Client: The target is antitoxin YwqK from Wohlfahrtiimonas, possibly just one domain of it.

Target sequence: MTIHKIALCAVLCSPLFSPLLADEVQTNHYPNGQIKNEAHFVDGISHGMTKHWYKNGQTSMEVMYDHGQVVSTVSYYPEGQMRMRETLDDVTGILTTEAWYTTGEVSHRFQAKKGRKEGTLVKYAPTGLKVAEVSYRDGVNDGWCRIWGERDVLETELYYEKGRLDRQRSTKGDVCRVDIWRFGFR

Starting minibinder: MSFDIDDPEFRREAAQFILELIEEEGDTDVDDLAFSVKPQFSLTPAEGERVKPLVRKVLRAAE

Here is the predicted structure of the unmutated complex.
Amino acid sequence: MTIHKIALCAVLCSPLFSPLLADEVQTNHYPNGQIKNEAHFVDGISHGMTKHWYKNGQTSMEVMYDHGQVVSTVSYYPEGQMRMRETLDDVTGILTTEAWYTTGEVSHRFQAKKGRKEGTLVKYAPTGLKVAEVSYRDGVNDGWCRIWGERDVLETELYYEKGRLDRQRSTKGDVCRVDIWRFGFR
Amino acid sequence: MSFDIDDPEFRREAAQFILELIEEEGDTDVDDLAFSVKPQFSLTPAEGERVKPLVRKVLRAAE
Repeated sequence: MTIHKIALCAVLCSPLFSPLLADEVQTNHYPNGQIKNEAHFVDGISHGMTKHWYKNGQTSMEVMYDHGQVVSTVSYYPEGQMRMRETLDDVTGILTTEAWYTTGEVSHRFQAKKGRKEGTLVKYAPTGLKVAEVSYRDGVNDGWCRIWGERDVLETELYYEKGRLDRQRSTKGDVCRVDIWRFGFR
Repeated sequence: MSFDIDDPEFRREAAQFILELIEEEGDTDVDDLAFSVKPQFSLTPAEGERVKPLVRKVLRAAE
């Protein structure tokens, strides 16, 4: 009733419309009452930092959102050391992932585009020795796959062209299996 | 070769890792466990989402 005469002015000047555009923060807790996560929203869409904690109160993960899009993620071990960093280059669409052992050595690095591995994935043992070097394009093997075993012995050296094994160029092994974790590291 | 969520060797290794996480940390949240699987196995975010059914299966088996 009063809405008709005030509706246009109330729409433009109403505090109801202003609060509807404000940020919202949601928190969840462990059963023991400690904070578990905290997420930020603008108009119901993730925006800004979402933070997660371990039960011991240490940060477990930080996710930066830009209007619903994850632009970076950092995760930590329970002891506080960085575990993983992922960063999206929003110009190229390339996501770069880097991960570390609890002792601080790089464990692996790779890139992805549109959710599929792209470029060269490299894995290291905690000693710093390279244990895998694998090239991808659009989520399939393209280029060299090299895997080293114990005592730095080359066990796999295979060449792929657009996901197809080229046995003429390949020198060792039958299949590139870099996604099997032989060292059990955390 | 592309990542295969149905690879029996991957599934065995991931399930064992998830069980160890549950025992050591006591966290049974699917998202938290999947976030830990992702860096352990060098998964992309999209591949990490595909692991969640396996995480749920391991949680049910651990009950």

Nothing here is measured: every structure and every effect on binding is a model's prediction.

Assume L43W were introduced into the binder. Is binding predicted to drop?

Consultant: Yes, predicted to drop sharply. Leu43 sits in a loop, only grazing the target's Glu86, Phe110 and Lys117. With tryptophan the binder cannot be placed reliably, perhaps because the ring is too bulky. The starting design remains the current lead.

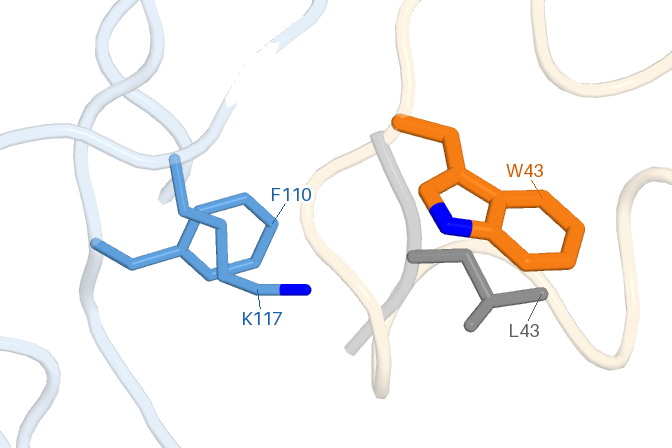
L43W laid onto the earlier pose near target Phe110 and Lys117, with the old side chain gray, the new one orange and target residues blue. Each close-up shows one of several predicted models, with close polar atoms joined by dashes; the text counts only contacts that most of the models share.

Client: Describe how P45R binds compared with the current lead.

Consultant: About equally, by prediction, so Pro45 stays. In helix 3, the proline rests against target Glu86 and Leu95, whereas arginine reaches Val70. Binder Phe41 gains target Ile180 while binder Lys38 loses target Met84, so the changes may cancel.

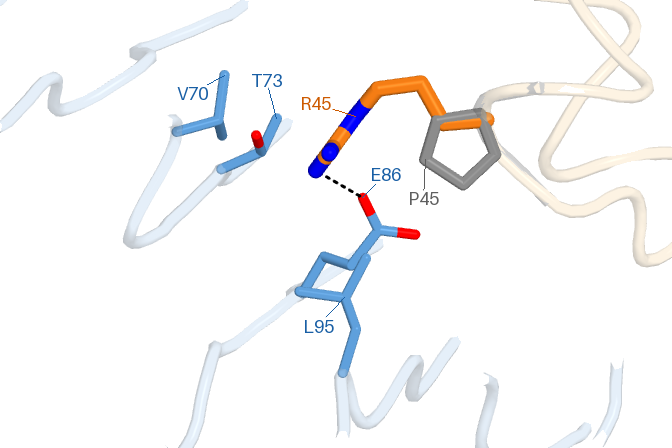
P45R with target Val70, Thr73, Glu86 and Leu95.

Client: What happens to binding with F3Y?

Consultant: It is predicted to go down, so Phe3 stays. This loop residue only brushes target Asp179, and the tyrosine variant has no dependable placement. The contacts don't explain why an added hydroxyl matters.

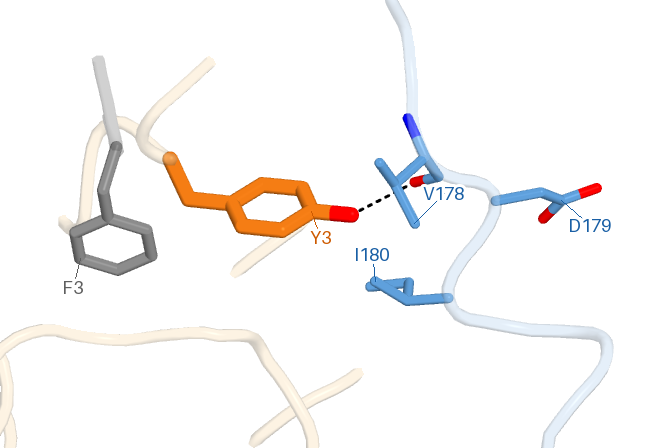
F3Y with target Val178, Asp179 and Ile180.

Client: Is S42W worth pursuing?

Consultant: No, it is predicted to bind worse. Ser42, in a loop, hydrogen-bonds to target His108 and lies against it and Phe110. Tryptophan keeps the backbone hydrogen bond to Lys117 and touches His108, Leu121, Lys123 and Trp181. But binder Glu9 and Asp29 lose their salt bridges to target Arg177 and Lys36, and binder Lys38 leaves Met84. The large ring may shift the whole binder.

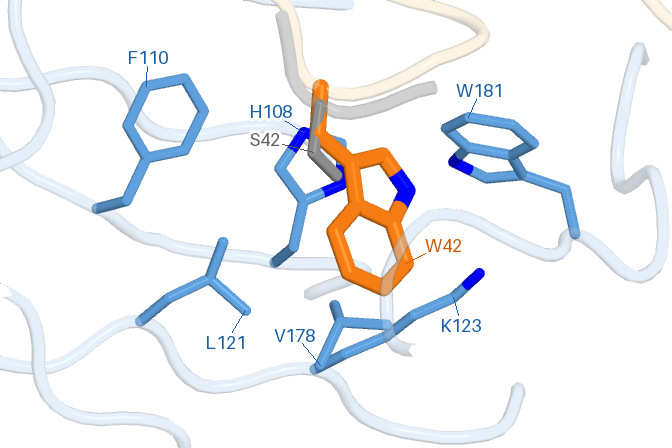
S42W with target His108, Phe110, Leu121, Lys123, Val178 and Trp181.

Client: Your verdict on Q40R: a help, a hindrance or neither?

Consultant: A predicted hindrance, so it is dropped. Gln40, in helix 2, hydrogen-bonds to the backbone of target Phe185. Arginine leaves the pose uncertain, possibly because it brings positive charge near the target's own arginines.

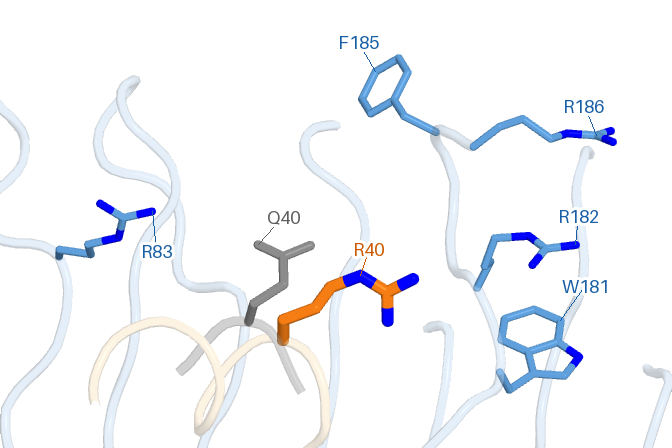
Q40R with target Arg83, Trp181, Arg182, Phe185 and Arg186.

Client: Tell me whether F41V leaves binding better or worse.

Consultant: Far worse in the prediction, so Phe41 stays. Its ring, in helix 2, leans on target Trp181, and with valine no trustworthy pose emerges. Valine may be too short for that contact, and it also suits helices less well.

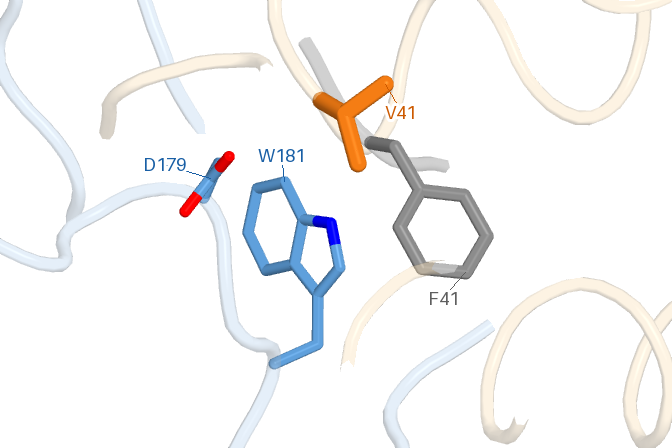
F41V laid onto the earlier pose near target Asp179 and Trp181.

Client: Suppose we introduce L43F. Is binding predicted to drop?

Consultant: Yes, though less than with tryptophan. Leucine's light contacts with target Glu86, Phe110 and Lys117 again give way to an uncertain pose. We keep Leu43, as both results suggest that aromatic rings fit poorly here.

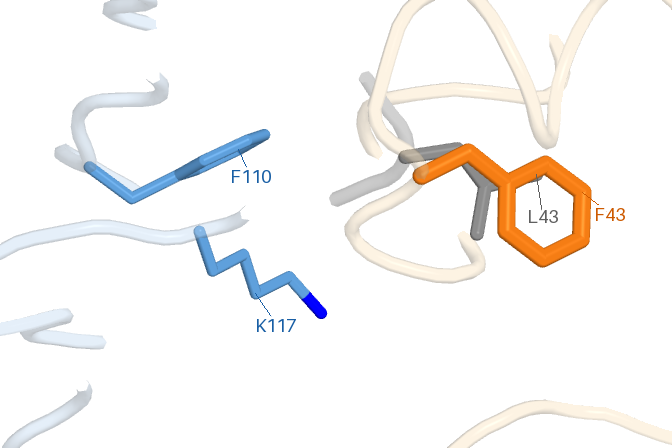
L43F with target Phe110 and Lys117.

Client: How does E47Y compare with the current lead?

Consultant: It is predicted to bind much more weakly. Glu47, in helix 3, forms a salt bridge with target Lys117. Neutral tyrosine cannot, and the binder has no reliable placement. The charge pair probably matters, so Glu47 stays.

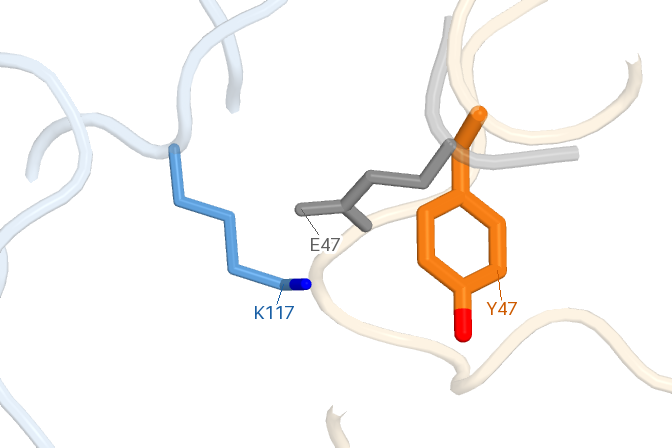
E47Y laid onto the earlier pose near target Lys117.

Client: What happens to binding with S42M?

Consultant: It is predicted to go up, making this the current lead. Methionine gives up serine's hydrogen bond to target His108, but lies against His108, Leu121, Lys123 and Val178 and keeps the backbone bond to Lys117. Its flexible, nonpolar chain probably fills this space without the disruption seen with tryptophan.

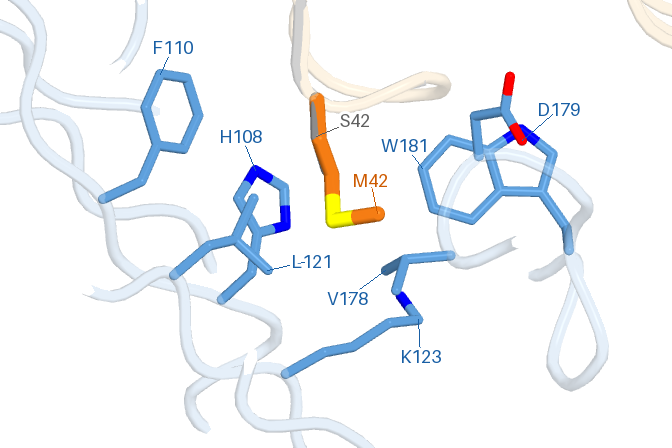
S42M with target His108, Phe110, Leu121, Lys123, Val178, Asp179 and Trp181.

Client: Is P39F worth adding?

Consultant: Yes, it is predicted to bind better, and it joins S42M in the current lead. Pro39, in helix 2, touches target Arg83, whereas phenylalanine spreads across Arg83, Met84, Ala99 and His108. Binder Phe35 also gains Arg83, though binder Lys38 loses Met84. The ring likely covers more of the target's strands, and removing proline may also ease the helix.

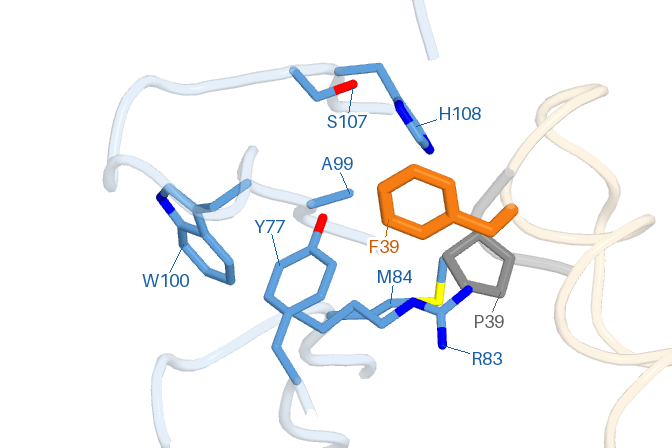
P39F with target Tyr77, Arg83, Met84, Ala99, Trp100, Ser107 and His108.

Client: Is M1A a help, a hindrance or neither?

Consultant: Neither, by prediction, so Met1 stays. Alanine loses methionine's contacts with target Val175 and Arg177 but still hydrogen-bonds through its backbone to Asn141, while binder Phe41 gains target Asp179. This terminal side chain seems dispensable.

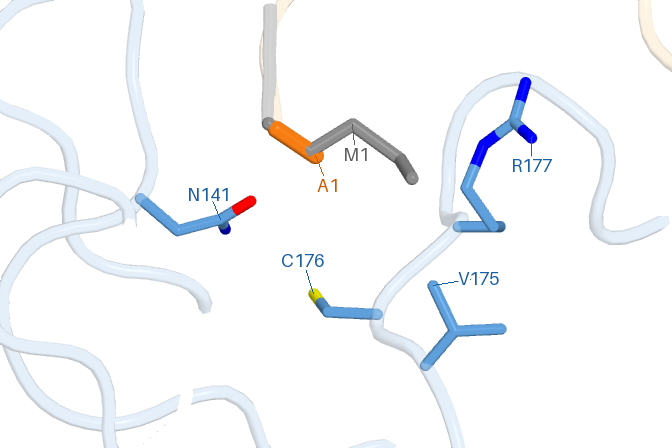
M1A with target Asn141, Val175, Cys176 and Arg177.

Client: Does E13Y leave binding better or worse?

Consultant: Neither; predicted binding is about equal, and Glu13 stays. This helix 1 position trades a salt bridge with target Arg182 for tyrosine's contact with Ile180. One interaction may compensate for the other.

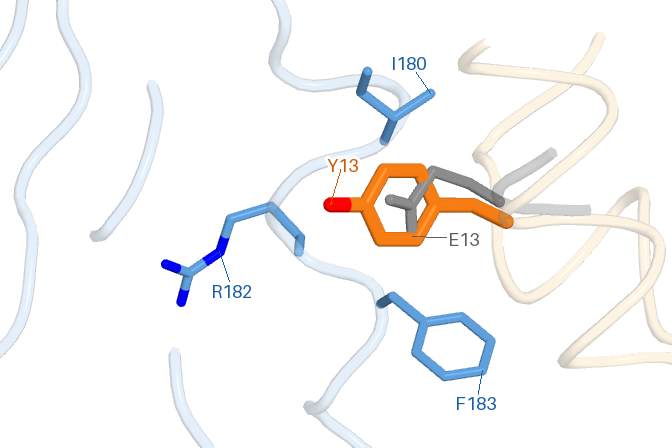
E13Y with target Ile180, Arg182 and Phe183.

Client: Assume Q40A were introduced. Is binding predicted to drop?

Consultant: No, predicted to stay level, so the mutation is not adopted. In the current lead, Gln40 only skims target Phe185 and Arg186, and alanine just grazes Ile180. Glutamine seems to add little now, which hints that arginine's earlier penalty came from its charge or size.

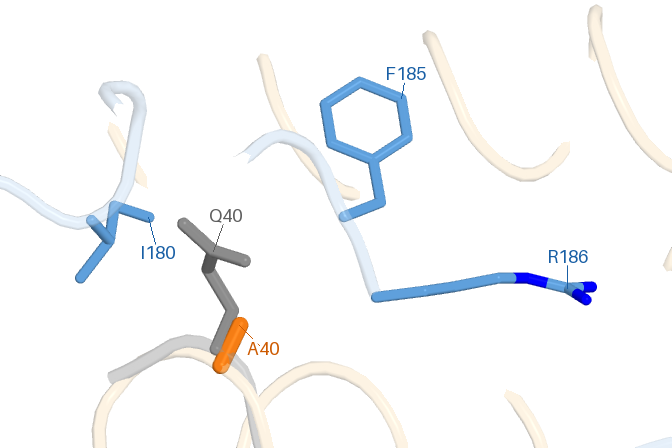
Q40A with target Ile180, Phe185 and Arg186.

Client: Describe how P45A binds compared with the current lead.

Consultant: More tightly, in the prediction, so it is carried forward. Alanine makes less contact with target Glu86 and Leu95 than proline does. Elsewhere, binder Ser36 gains a hydrogen bond to target Arg83 and Phe39 reaches Ser107, while Met42 loses Phe110. Arginine also removed the proline, without benefit, so a small side chain may be what lets the binder settle.

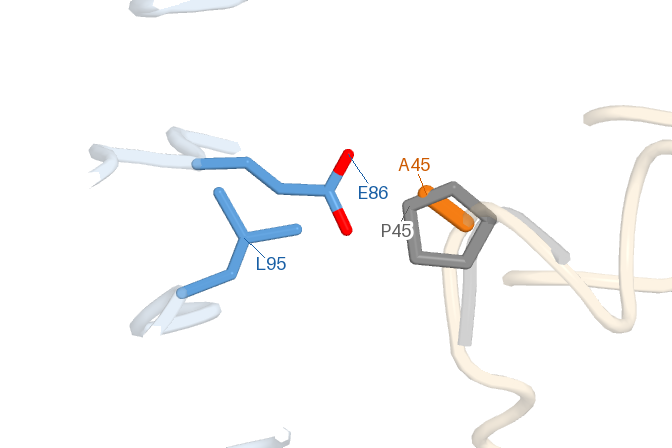
P45A with target Glu86 and Leu95.

Client: What happens to binding with M42I?

Consultant: It is predicted to go down, so Met42 stays. Isoleucine keeps target His108, Leu121, Lys123 and the Lys117 backbone bond, exchanging Val178 for Phe110 and Ile180. Binder Phe41 gains target Trp181, but Met1 and Asp7 lose target Arg177, and Glu9 loses Ile180. The branched side chain may tilt the binder and loosen its N-terminal contacts.

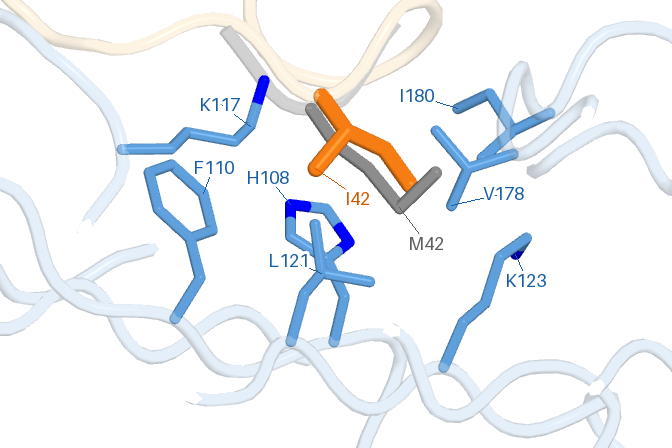
M42I with target His108, Phe110, Lys117, Leu121, Lys123, Val178 and Ile180.

Client: Which design comes out best across the rounds?

Consultant: P39F/S42M/P45A, which is predicted to bind far better than the start and has a confidently modelled interface.

Its sequence is: MSFDIDDPEFRREAAQFILELIEEEGDTDVDDLAFSVKFQFMLTAAEGERVKPLVRKVLRAAE

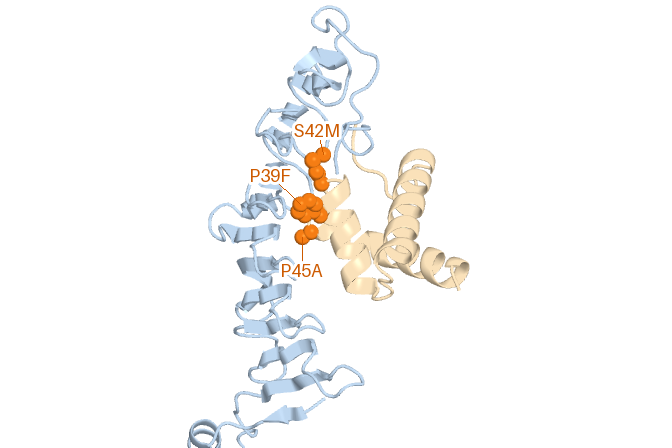
The whole final complex, with the target pale blue, the binder pale orange and the side chains that differ from the start as orange spheres.

Client: What does this target want from a binder?

Consultant: The predictions favor nonpolar side chains against its strands. Binder Phe35 and Phe39 cover the area around target Arg83 and Met84, and the flexible, unbranched Met42 lies against His108, Leu121 and Lys123. Small alanine is preferred at binder position 45.

Around these, acidic binder residues meet the target's positive charges: Glu47 with Lys117, Asp7 and Glu9 with Arg177, Glu13 with Arg182, Glu20 with Arg186, and Asp29 with Lys36. Of the two mutated, Glu47 appears important and Glu13 replaceable.

In the binder, the predictions favor keeping Phe3 and Phe41, and avoiding aromatics at 43, tryptophan or isoleucine at 42, arginine at 40 and tyrosine at 47. New local contacts can coincide with losses elsewhere, so judge each mutation across the whole interface.